Nanobody variants against the thioesterase YigI

A helical leucine, its hydrophobic side chain facing the binder, marks this site on the medium/long-chain acyl-CoA thioesterase YigI from Burkholderiales. The binder is a 116-residue nanobody.

Target sequence: MSAEFTPDEAVSVMALSMPGCVRGLGITVDELGEGRASLRMPANEMSCREGEIFAGQALATLADTAMCFAVWSDGRGRRPIATVDLHVTFLRGGGKEDLLAHAEVIRSGKTLAFCRVSMVLAHSGKEIATAVATFSLPA

Starting nanobody: EVQLVESGGGLVQPGRSLTLSCAASGFTFSFYAMGWYRQAPGKQRELVAAIVGTKTKYADSVKGRFTISRDNAKNSIYLQMNSLRPEDTALYYCAADNALELKSYWGQGTQVTVSS

A model of the two together, with the target as the first chain:
Amino acid sequence: MSAEFTPDEAVSVMALSMPGCVRGLGITVDELGEGRASLRMPANEMSCREGEIFAGQALATLADTAMCFAVWSDGRGRRPIATVDLHVTFLRGGGKEDLLAHAEVIRSGKTLAFCRVSMVLAHSGKEIATAVATFSLPA
Amino acid sequence: EVQLVESGGGLVQPGRSLTLSCAASGFTFSFYAMGWYRQAPGKQRELVAAIVGTKTKYADSVKGRFTISRDNAKNSIYLQMNSLRPEDTALYYCAADNALELKSYWGQGTQVTVSS
Repeated sequence: MSAEFTPDEAVSVMALSMPGCVRGLGITVDELGEGRASLRMPANEMSCREGEIFAGQALATLADTAMCFAVWSDGRGRRPIATVDLHVTFLRGGGKEDLLAHAEVIRSGKTLAFCRVSMVLAHSGKEIATAVATFSLPA
Repeated sequence: EVQLVESGGGLVQPGRSLTLSCAASGFTFSFYAMGWYRQAPGKQRELVAAIVGTKTKYADSVKGRFTISRDNAKNSIYLQMNSLRPEDTALYYCAADNALELKSYWGQGTQVTVSS
């Protein structure tokens, strides 16, 4: 059997194994596979600042998590991973609807993976942030 | 062999209570975070309640009605479900995950049906 990172495993990881600050955001998994992950974060008290606008801290957390899940979706499955760098660009404010993070692996080698993510409002389609990251994949 | 075995499901009337149990074996229970999930026909599996260390978390739809608890001596978790509603009808799964071992385990599920 393939060592694929499955939707069931992703749901379990999100609720049981992520740090409290991630688990508190209500993030759900929409799609996984082929080096991609699409995650969804609701607009609520935990993810938003004043005015029901997504907080930068929540956006960075969603970005890092989505890109990590994209790495695990690259055909080699769940394995140890550490974020080396994360660069988030906050393009505009947005909230009051779910946020979708569409992450993908740009390149996944033996020891490093490079990823990008676009974060868009689910109904309006506005892109409110983007990010890139490098991950270490220790042996 | 790892096993998670749910029990306590059944048919109940709205407003009534039910207690689910999950007995675990085949792994070091105290190292694992545990949770209850549910899946209704045609829907995605969703978190109902989780217990990670001493901290608990609940889905908004069950908060105040459901309580998760854990007994490490019996390698078991429980879900006390009060004030049941028809929308709580689902197959309820026990799950375990450990981030250091990178392992997830699931039970087979126990059916809860809430109807008149």

Numbering runs sequentially along each chain, not by an antibody scheme. The leucine is target L16. The site also includes helical residues D8, E9, V11, S12, V13, A15, S17 and R23, and a loop carrying R78, R79 and P80. All structures and outcomes here are computed, and none is confirmed by experiment. Each variant is built on the current lead, initially the starting nanobody, and its mutations carry forward only if it takes the lead.

1. L102→V on the binder: predicted binding down versus the start. In CDR3, L102 rests against target R78, R79 and P80. The valine variant cannot be placed reliably, perhaps because the shorter side chain does not reach across this loop.

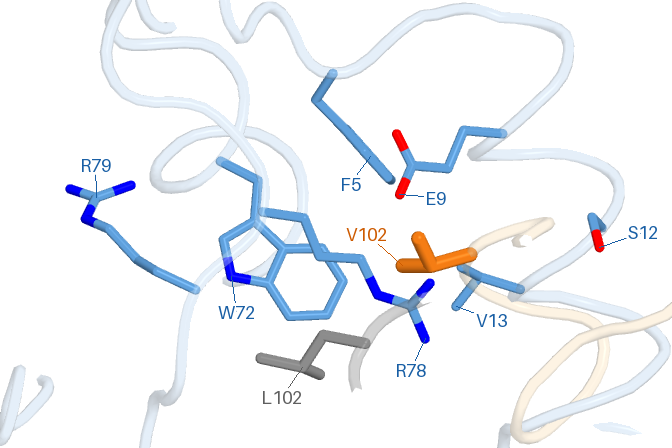
L102→V overlaid on the earlier pose, with the old side chain gray, the new one orange and target residues, including R78 and R79, blue. Each close-up shows one of several predicted models, with close polar atoms joined by dashes; the description keeps to bonds found in a majority of the models.

2. Applied to the current lead, F31→R/L102→A is predicted to disfavor binding. F31 in CDR1 has no stable contact, while alanine removes most of the side chain that meets the target loop. The docking is uncertain. Trimming L102 again seems the likelier cause, though the mutations are not separated.

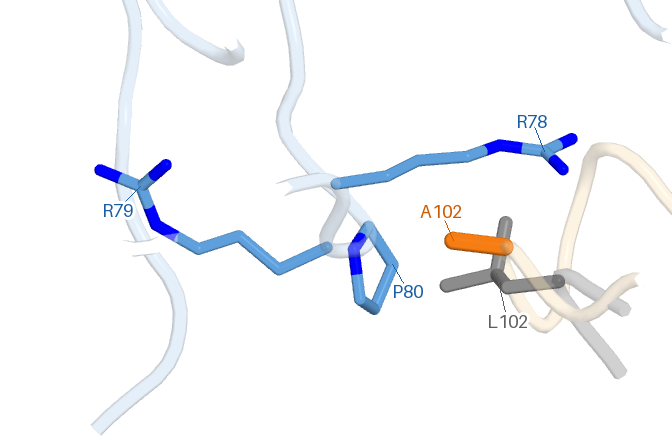
L102→A beside target R78, R79 and P80.

3. The N98→S variant's modelled grip on the target is tighter than before, and it becomes the current lead. N98 in CDR3 only grazes target S17 and R78, whereas S98 hydrogen-bonds to R78 through its backbone. Binder D97 gains contact with target S12 as binder W106 loses it. The smaller side chain may let CDR3 settle closer to the arginine.

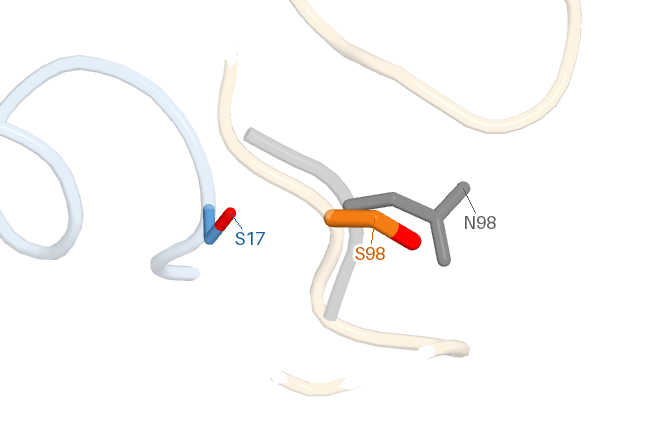
N98→S beside target S17.

4. A50→S/D97→E on the binder: predicted binding sharply down. A50 in CDR2 brushes target A15 and L16. D97 in CDR3 lies against target S12, V13 and L16, hydrogen-bonds to S17 and forms a salt bridge with R78, despite the like charge of E9 nearby. No reliable complex emerges. Glutamate keeps the charge but may overshoot these partners, and a cost from S50 cannot be excluded.

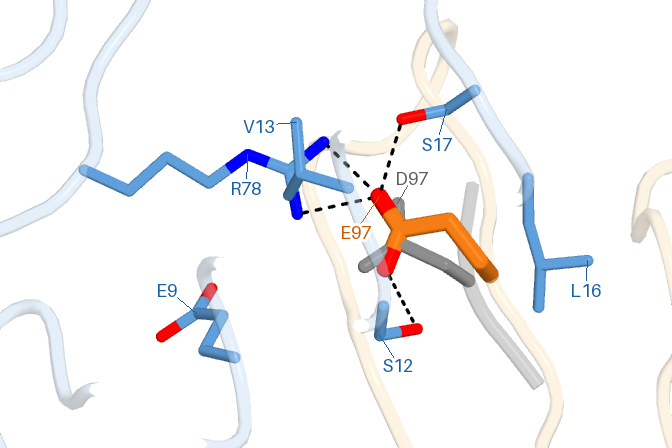
D97→E among target S12, L16, S17 and R78.

5. Applied to the current lead, K57→Y/S104→N strongly disfavors computed binding. K57 in CDR2 hydrogen-bonds to the backbone of target R23, and S104 in CDR3 sits against target E9. The variant has no dependable placement, and the loss cannot be assigned to either mutation.

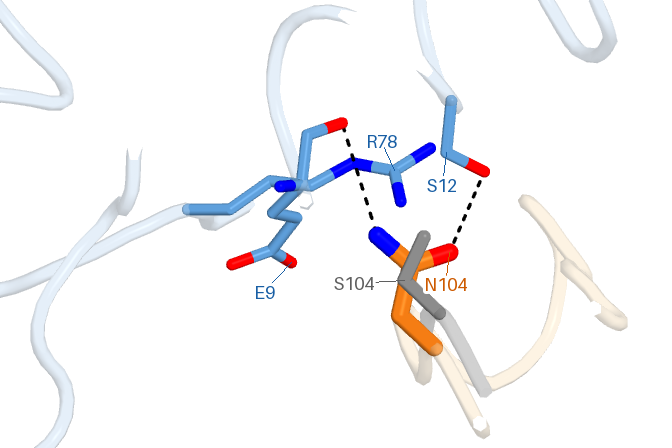
S104→N near target E9, S12 and R78.

6. The S104→E variant's predicted grip is far looser than the current lead's. Its contacts are unresolved, but a longer, negative side chain where serine touches target E9 plausibly brings both crowding and repulsion.

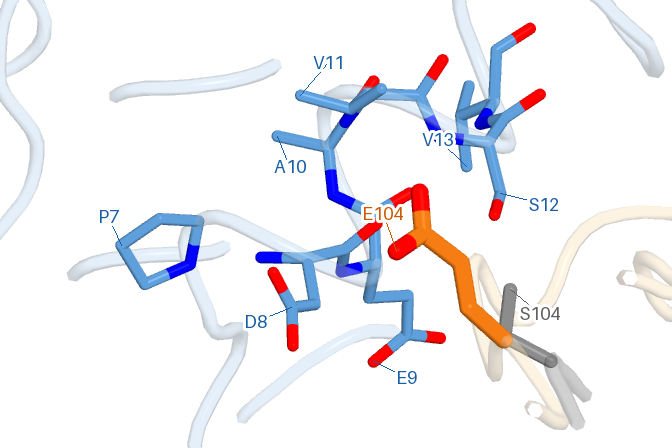
S104→E overlaid on the earlier pose, near target D8, E9 and S12.

7. D97→Y on the binder: modelled binding far down, with no trustworthy docking. Tyrosine cannot replace the salt bridge to target R78, and its ring is probably too large for the space aspartate occupies against the helix.

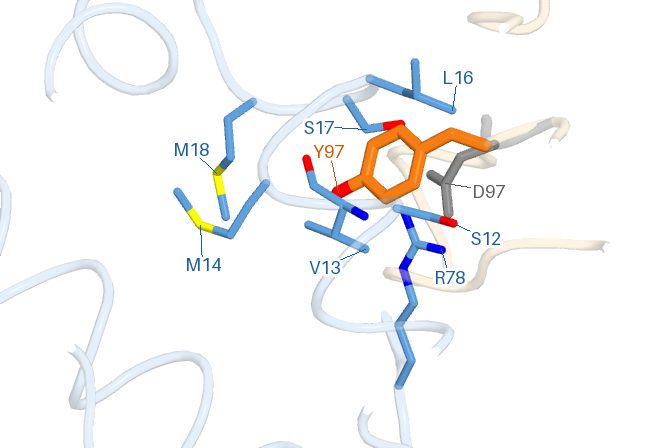
D97→Y overlaid on the earlier pose, among target V13, L16, S17 and R78.

8. Applied to the current lead, D97→L/S104→V is expected to disfavor binding heavily. Leucine is near aspartate in shape but lacks the polar group that engages target S17 and R78. Valine puts a branched hydrophobe beside target E9. Either could explain why the model finds no settled arrangement.

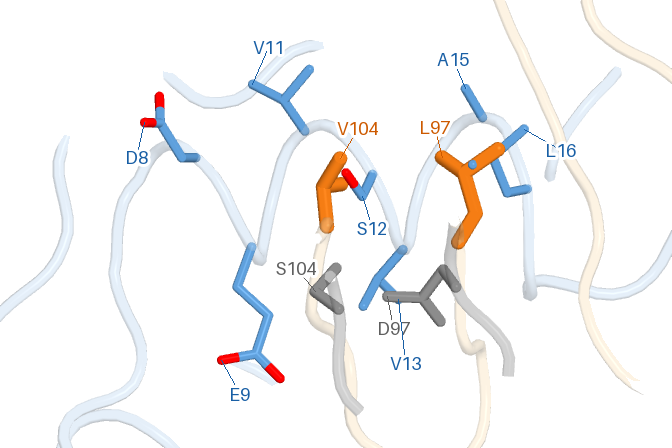
D97→L/S104→V overlaid on the earlier pose, along target E9, S12, V13 and L16.

9. The A96→F variant's computed grip is looser than before. A96 in CDR3 skims target L16, and the much larger ring still only skims S12 and L16. Binder R45, D97 and S104 add contacts with target D8, S17 and S12, respectively. However, binder V52 and D97 come away from target L16, and D97 also from S12. The bulk appears to shift the interface off the leucine.

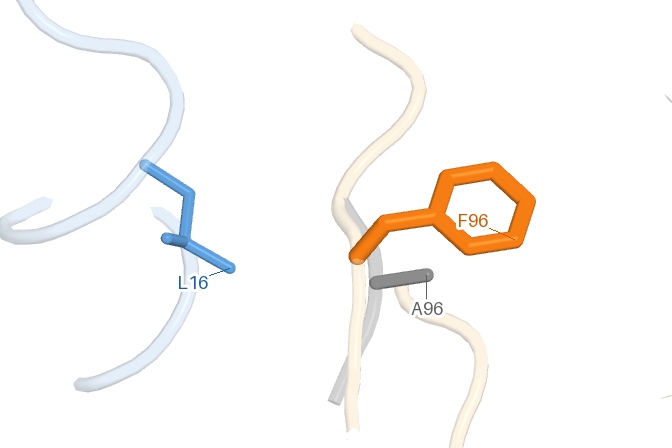
A96→F beside target L16.

10. D97→N/S98→K on the binder: predicted binding steeply down. Both original residues engage target R78, by salt bridge and backbone hydrogen bond respectively. The new geometry is uncertain, but neutralizing the acid and adding a positive charge beside an arginine could each hurt.

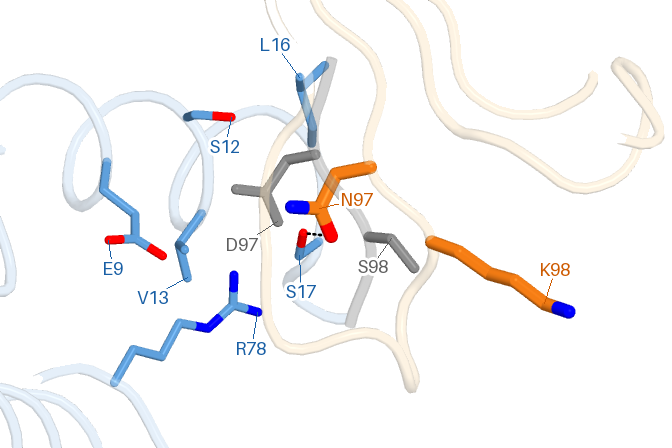
D97→N/S98→K near target L16, S17 and R78.

11. Applied to the current lead, V52→D greatly disfavors modelled binding. V52 in CDR2 nestles against target L16 and R23. Aspartate might seem a partner for the arginine, yet no convincing complex forms. The cost of burying a charge beside the leucine probably dominates.

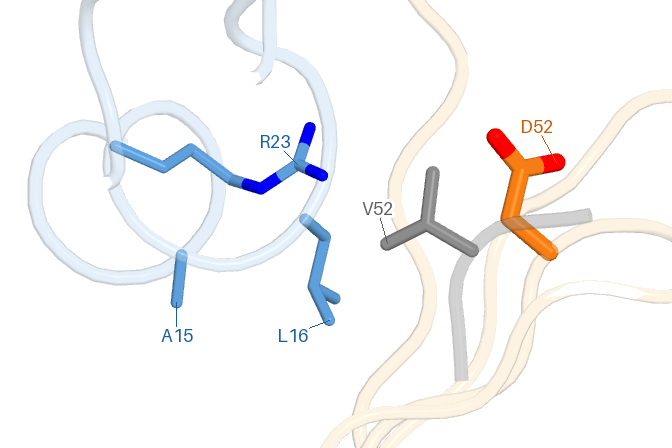
V52→D near target A15, L16 and R23.

12. The A33→N variant's predicted grip is tighter than before, making it the current lead, with S98 retained. In CDR1, asparagine keeps alanine's contact with target L16 and adds a hydrogen bond to that residue's backbone. Binder D97 and S104 now hydrogen-bond to target S12, and binder W106 touches it again. The amide seems to seat the whole helix better.

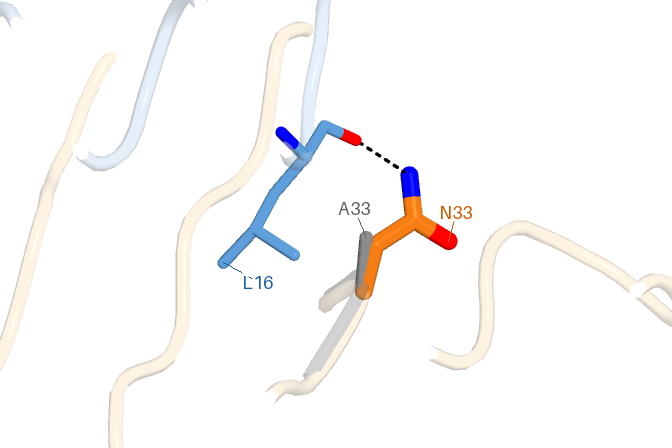
A33→N beside target L16.

13. D97→S on the binder: computed binding far down versus the current lead. D97 now links target S12, S17 and R78. Serine can hydrogen-bond but is shorter and uncharged, which may be why the variant cannot be docked with any certainty.

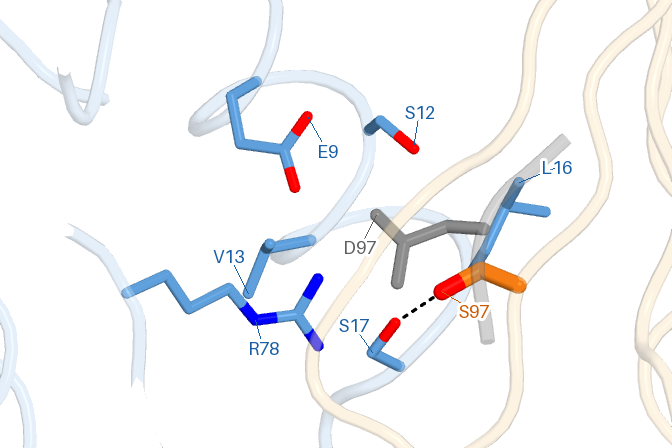
D97→S among target S12, S17 and R78.

14. Applied to the current lead, V52→H is predicted to disfavor binding. Histidine stays against target R23 but trades valine's nonpolar contact with target L16 for a hydrogen bond to its backbone. Together with the aspartate result, this suggests that hydrophobic cover matters more here than polar bonding.

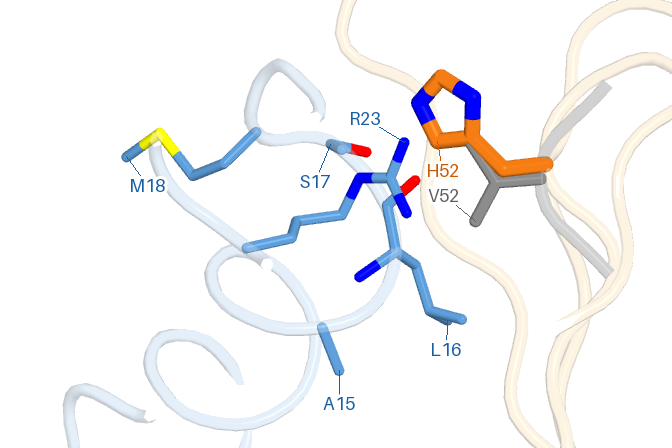
V52→H near target L16 and R23.

15. The D97→T variant's modelled grip is much looser than before, and its placement is unreliable. Threonine offers a methyl group that might suit target V13 or L16, but like serine it presumably cannot stand in for a carboxylate facing target R78.

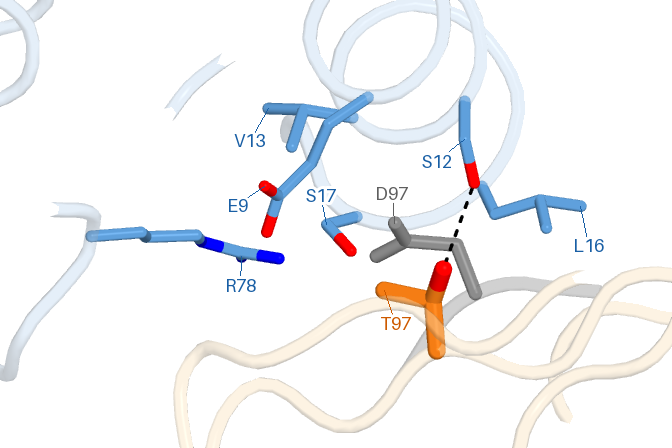
D97→T among target V13, L16, S17 and R78.

16. G35→L on the binder: expected binding sharply down. G35 in CDR1 lies just within reach of target L16. No credible complex results, and the added side chain likely claims space that the target leucine needs.

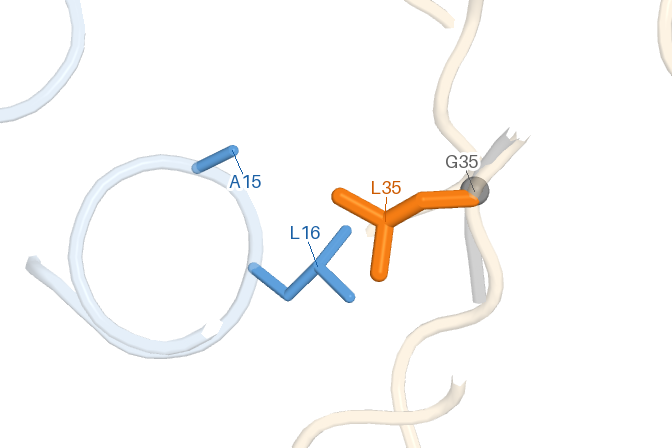
G35→L overlaid on the earlier pose, beside target A15 and L16.

17. Applied to the current lead, K55→T/K57→T favors predicted binding, and the variant takes the lead. In CDR2, K55 has no lasting contact, and K57 hydrogen-bonds to the backbone of target R23. Neither threonine contacts the target consistently, so the contacts do not explain the gain, and neither mutation can be credited alone.

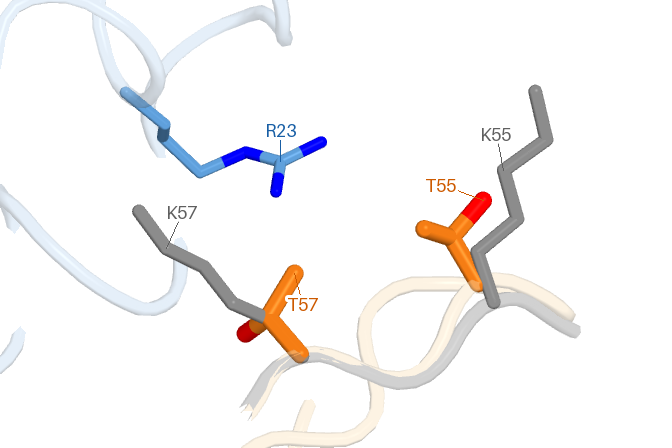
K55→T/K57→T with target R23.

The best design overall is variant 17, which carries A33→N/K55→T/K57→T/N98→S. It is predicted to bind far better than the start, and its interface is modelled with confidence.

Final nanobody: EVQLVESGGGLVQPGRSLTLSCAASGFTFSFYNMGWYRQAPGKQRELVAAIVGTTTTYADSVKGRFTISRDNAKNSIYLQMNSLRPEDTALYYCAADSALELKSYWGQGTQVTVSS

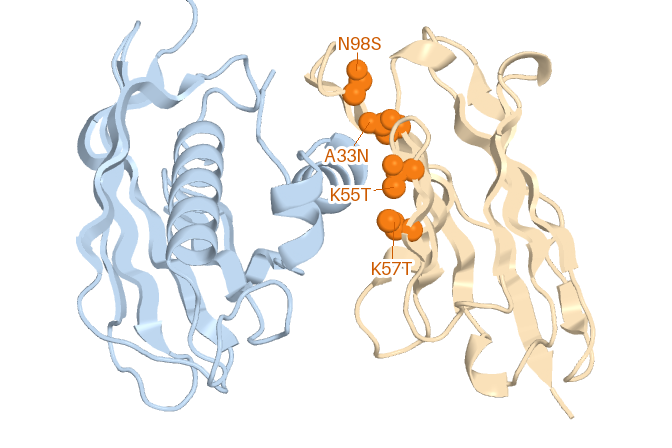
The whole final complex, with the target pale blue, the binder pale orange and side chains that differ from the start as orange spheres.

The predictions favor a binder that surrounds target L16 without crowding it. That means an asparagine at binder position 33 to reach the leucine's backbone, a compact hydrophobe such as valine at 52, and small residues at 35 and 96. They also favor aspartate at 97, joining target S12, S17 and R78. Every replacement tried there, alone or paired, fares far worse. Toward the target loop, the preferred binder residues are serine at 98 and leucine at 102, while serine at 104 suits target E9 and S12. Threonines at 55 and 57 are favored as a pair, for unclear reasons.

The binder framework completes the modelled interface, although no variant tests it. Y37 meets target V11, R45 pairs with target D8, L47 covers target A15, and W106 lies along target D8, V11 and S12.

On the binder, the predictions argue against replacing D97, shortening L102, adding bulk at 35 or 96, making 52 polar, or placing an acid at 104.